Designing a minibinder against a phage tail protein

The starting design was a helical minibinder of 94 residues, and it had no well-defined position on its target, a phage tail protein from Pseudomonadota. All structures and binding effects described here were computed, so experiments might show something different.

Target sequence: MSYPVFDWAESPGAQLSEQPRVLESKFGDGYVQTAPDGLNPISQQWRLPFRGVSREAGDAIVAFLRARGGVEYFQWTPLWSSTPILVICSSWTRSQTDVVGESDIEATFVQRFAP

Starting binder sequence: DVNFPGLSAEEKRQFLRKTIRLLLKYKRFLLKNPRKRRIVRRLRREIERYQRALNNIKDFDSPEAIKILKEAEKYAKKMAKLYKKEVKEEKKRQ

Each trial mutated the running best, initially the starting design, and was compared with it.

In trial 1, K18S was predicted to destabilize the complex. It replaced a long, positive side chain in the binder's first helix with a small polar one. Neither version docked reliably, so contacts could not explain the loss.

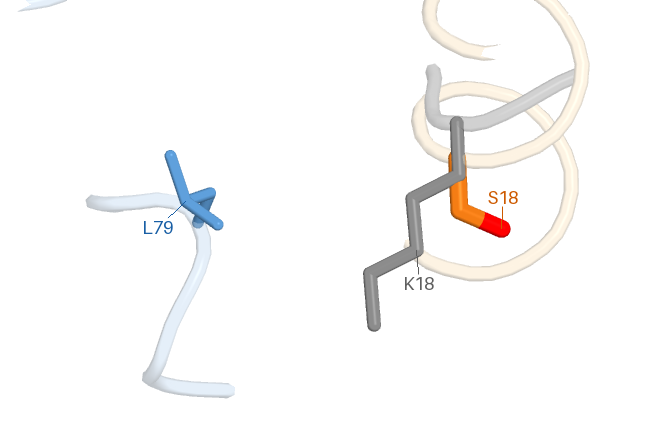
K18S beside target L79, with the old side chain gray, the new one orange and the target blue. The close-ups each come from a single predicted structure, whose polar contacts are dashed; the text counts only contacts that most of the models share.

In trial 2, I20F/N55L seemed to hurt predicted binding. The pair put an aromatic ring in the first helix and exchanged an amide for a hydrophobic side chain in the second. The binder still found no definite site, and neither mutation could be blamed alone.

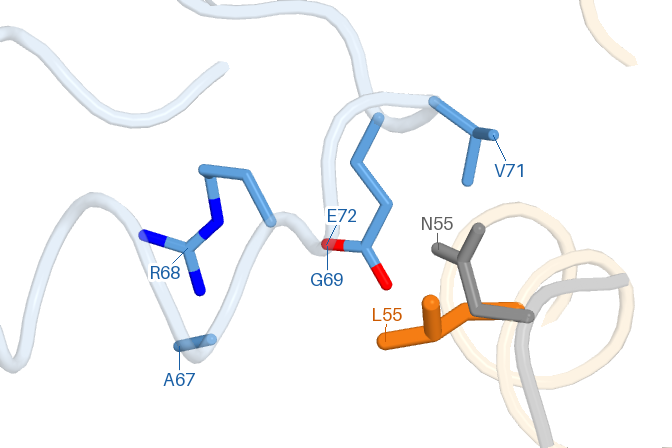
N55L with target A67, R68, G69, V71 and E72, the old binder overlaid on the new pose.

In trial 3, Q14E lowered predicted binding. Glutamate kept the shape of this first-helix glutamine but added a negative charge and gave up its ability to donate hydrogen bonds. The binder's placement remained uncertain.

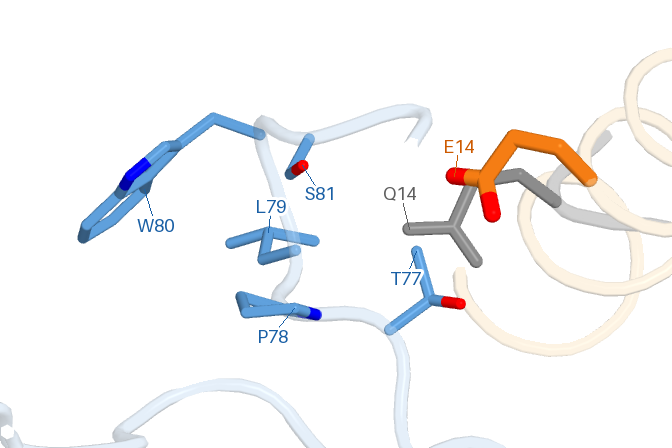
Q14E beside target residues T77 to S81.

In trial 4, the model estimated that E11S/R44H diminished binding. The first helix lost a negative charge and the second a long, positive side chain, with no dependable interface to show which mattered.

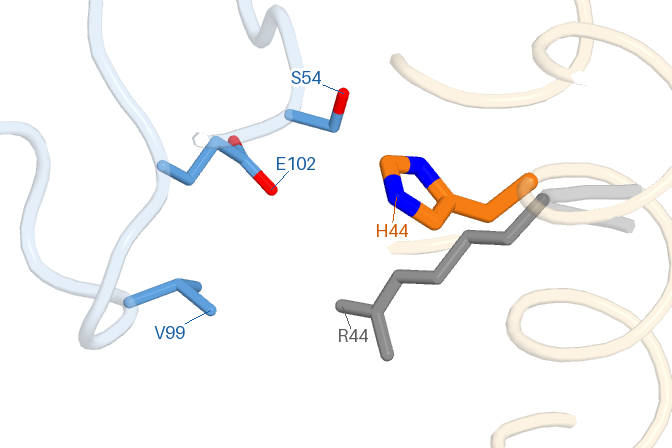
R44H with target S54, V99 and E102.

With R21K in trial 5, the binder's modelled hold loosened. This first-helix mutation preserved the charge while replacing a flat guanidinium group with an amine. Docking stayed unresolved, as did the reason for the loss.

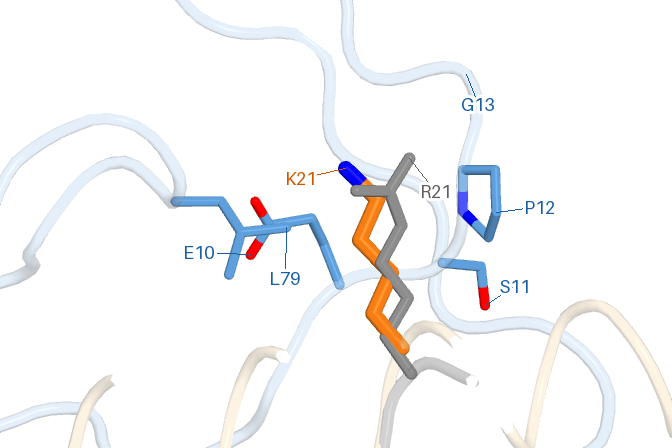
R21K with target E10 to G13 and L79.

In trial 6, K18L/L31R destabilized the modelled complex. The pair effectively moved a positive charge along the first helix without giving the binder a clear site. The starting design remained the running best.

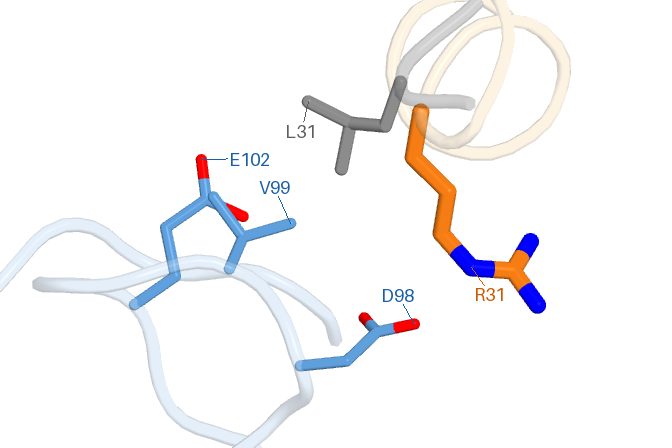
L31R with target D98, V99 and E102.

In trial 7, E10I appeared to help predicted binding greatly. The binder now took a definite position, with the new isoleucine in its first helix resting against target loop residues S82 and P84. A branched hydrocarbon can cover a proline ring without the cost of stripping water from a charged group, which probably made it a better fit than glutamate. This design became the running best.

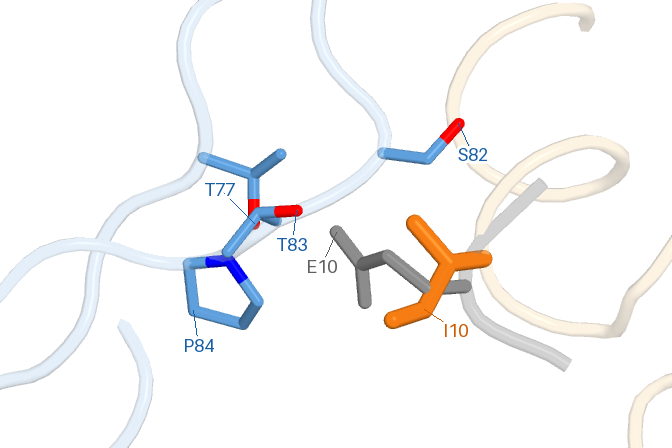
E10I with target T77, S82, T83 and P84.

In trial 8, L24M/E48D raised predicted binding. In the first helix, leucine had only grazed target A9, S11, R51 and G52, whereas methionine settled against S11, perhaps because its unbranched chain could adapt to the surface. Binder R21 meanwhile lost its packing against that serine. In the second helix, aspartate brushed target S54 as lightly as glutamate had. Both mutations were carried forward alongside E10I.

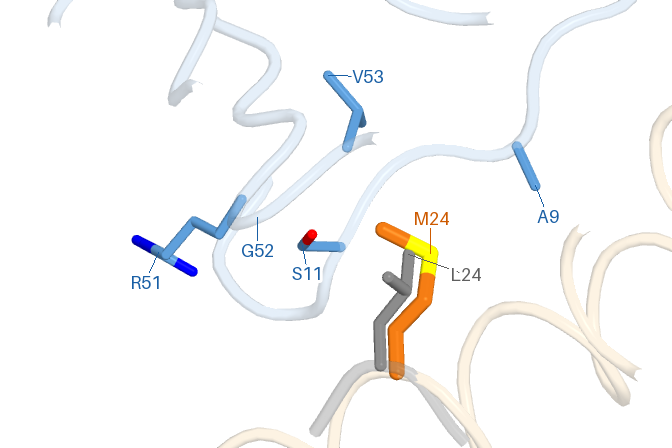
L24M with target A9, S11, R51, G52 and V53.

In trial 9, the model estimated that Q14R diminished binding. Glutamine had lain against target T77 and hydrogen-bonded to the backbone of P78, L79 and S81. Arginine leaned on L79 and kept only the bond to S81, although binder L54 gained packing against target D7. The longer side chain probably matched this loop's backbone less well than a compact amide.

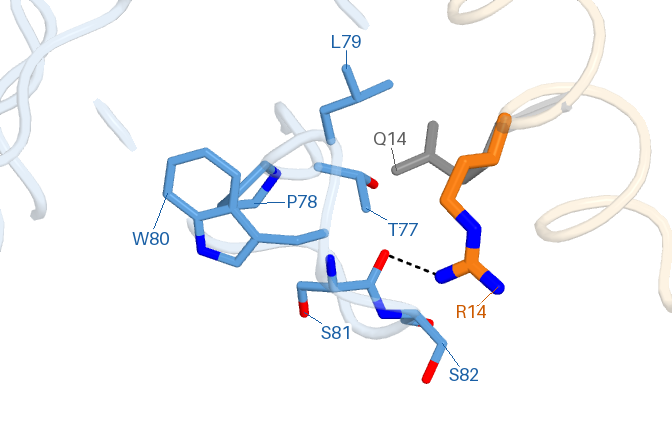
Q14R beside target residues T77 to S82.

With D48E in trial 10, the predicted hold was essentially unchanged. The restored glutamate made closer contact with target S54 than aspartate had, to no evident benefit, and the running best kept aspartate. Because this reversal separated the two mutations of trial 8, it pointed to L24M as the likely source of that gain.

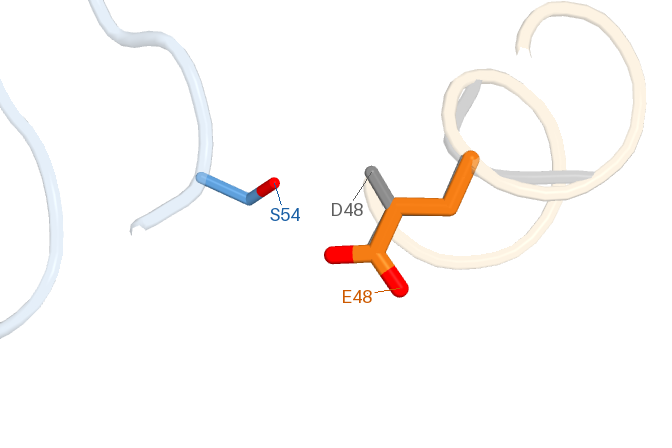
D48E beside target S54.

In trial 11, R17N/K18Y was predicted to destabilize the complex severely. In the first helix, binder R17 had formed a salt bridge with target E10, hydrogen-bonded to the backbone of T77 and lain against A9 and L79. Binder K18 had also rested on L79. After the mutations, the binder no longer docked reliably. Asparagine lacks arginine's reach and charge, a plausible cause, but the bulky tyrosine could also have contributed.

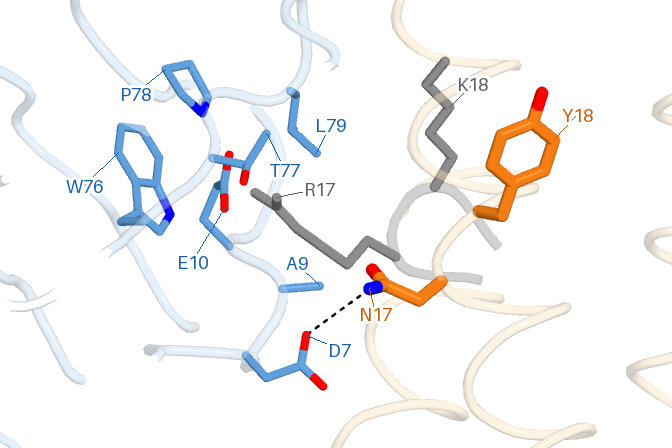
R17N/K18Y with target D7, A9, E10 and W76 to L79.

In trial 12, I10T/Q51R seemed to hurt predicted binding badly. Threonine kept no consistent contact where isoleucine had covered target S82 and P84. In the second helix, glutamine had hydrogen-bonded to the backbone of target D7 and A9 and rested against W8. The binder now sat differently, its new arginine meeting target A9, S11 and L79 and hydrogen-bonding to S11. These contacts apparently did not make up for those lost, though either mutation could have driven the shift.

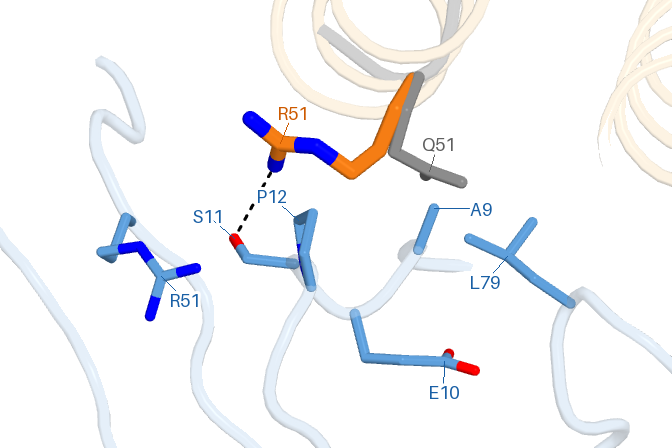
Q51R with target A9 to P12, R51 and L79, the old binder overlaid on the new pose.

In trial 13, K27Y/R44I sharply lowered predicted binding. Binder K27 and R44, one on each helix, had both formed salt bridges with target E102, and K27 had also hydrogen-bonded to the backbone of target G52. In the altered pose, tyrosine had no lasting partner and isoleucine only skimmed target P12. Removing both positive charges around E102 probably cost the binder an anchor.

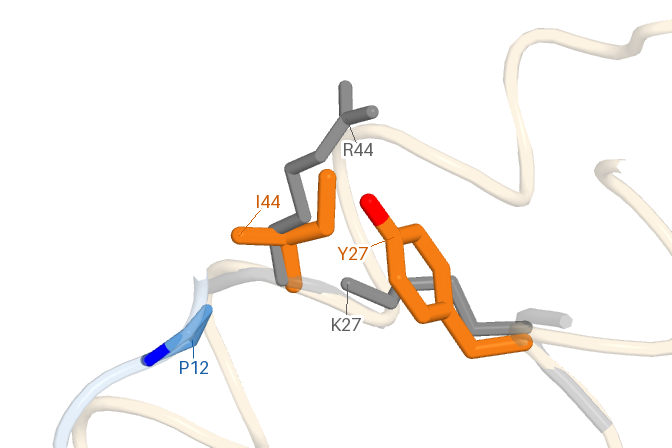
K27Y/R44I with target P12, the old binder overlaid on the new pose.

In trial 14, the model estimated that R28E/L54F diminished binding. Binder R28, in the first helix, had lain against target R51 despite their like charges, and glutamate kept that contact while forming a salt bridge. In the second helix, phenylalanine pressed on target D7 and W8, where leucine had scarcely reached D7. Binder R21 also gained contact with target L79, and binder N55 a hydrogen bond to the D7 backbone, while binder L31 lost its packing against target V99. These mostly favorable-looking changes did not readily explain the outcome.

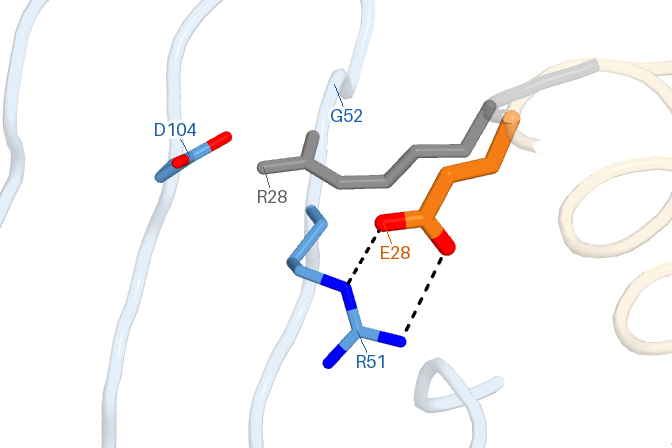
R28E with target R51, G52 and D104.

With K18H/I20L in trial 15, the modelled hold loosened greatly. Histidine hardly reached target L79, against which lysine had packed. Leucine met target A9 as isoleucine had, and binder L54 gained packing against target D7. Losing lysine's long hydrocarbon stem may have mattered, but the mutations were not separated, and the contacts changed little for so large a drop.

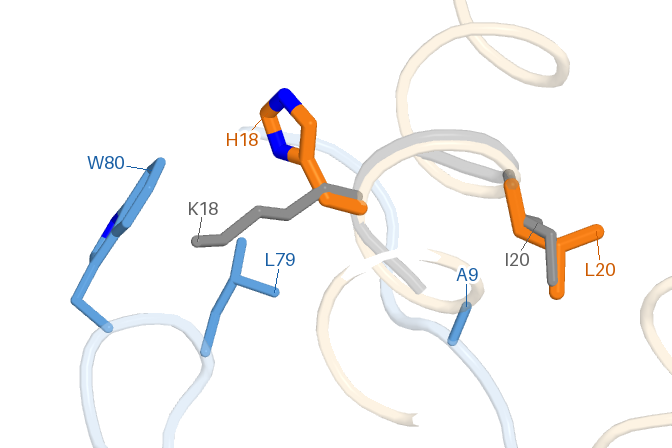
K18H/I20L with target A9, L79 and W80.

In trial 16, Q14N left the predicted stability of the complex about the same. Asparagine kept the hydrogen bonds to the backbone of target L79 and S81 but lost the bond to P78 and the packing against T77, while binder K18 gained contact with target W80. Set beside the glutamate and arginine variants, this suggested that a neutral amide mattered more here than exact length. The running best kept glutamine.

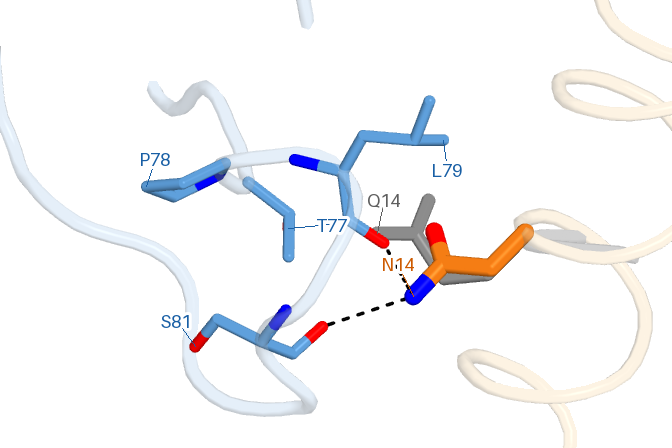
Q14N with target T77, P78, L79 and S81.

The best design overall was that of trial 8, carrying E10I/L24M/E48D. It had a well-defined modelled interface and was predicted to bind far better than the starting design.

Final binder sequence: DVNFPGLSAIEKRQFLRKTIRLLMKYKRFLLKNPRKRRIVRRLRREIDRYQRALNNIKDFDSPEAIKILKEAEKYAKKMAKLYKKEVKEEKKRQ

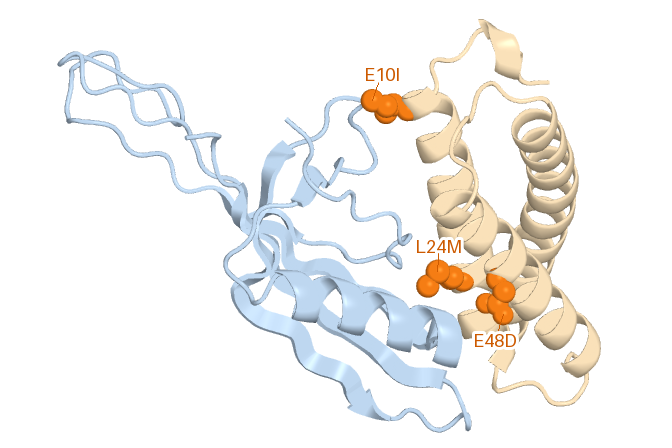
The whole final complex, with the target pale blue, the binder pale orange and the side chains that differ from the start as orange spheres.

Against this target, the predictions favored a first helix that combined packing with hydrogen bonds to exposed loop backbone. The clearest preferences were a hydrophobic side chain at binder position 10, against target S82 and P84, and a neutral amide at position 14, facing the target backbone from P78 to S81. Methionine at position 24, against target S11, was also favored, while either acidic residue served at position 48.

Paired mutations gave less direct support for long, positive side chains at binder positions 17 and 18, near target E10 and L79, and at positions 27 and 44, around target E102. They likewise argued for keeping binder I20 against target A9, and binder Q51 along target D7 to A9. The predictions disfavored a charge at position 10 or 14, replacing those long positive side chains, and assuming that an added salt bridge or aromatic contact would improve the interface as a whole.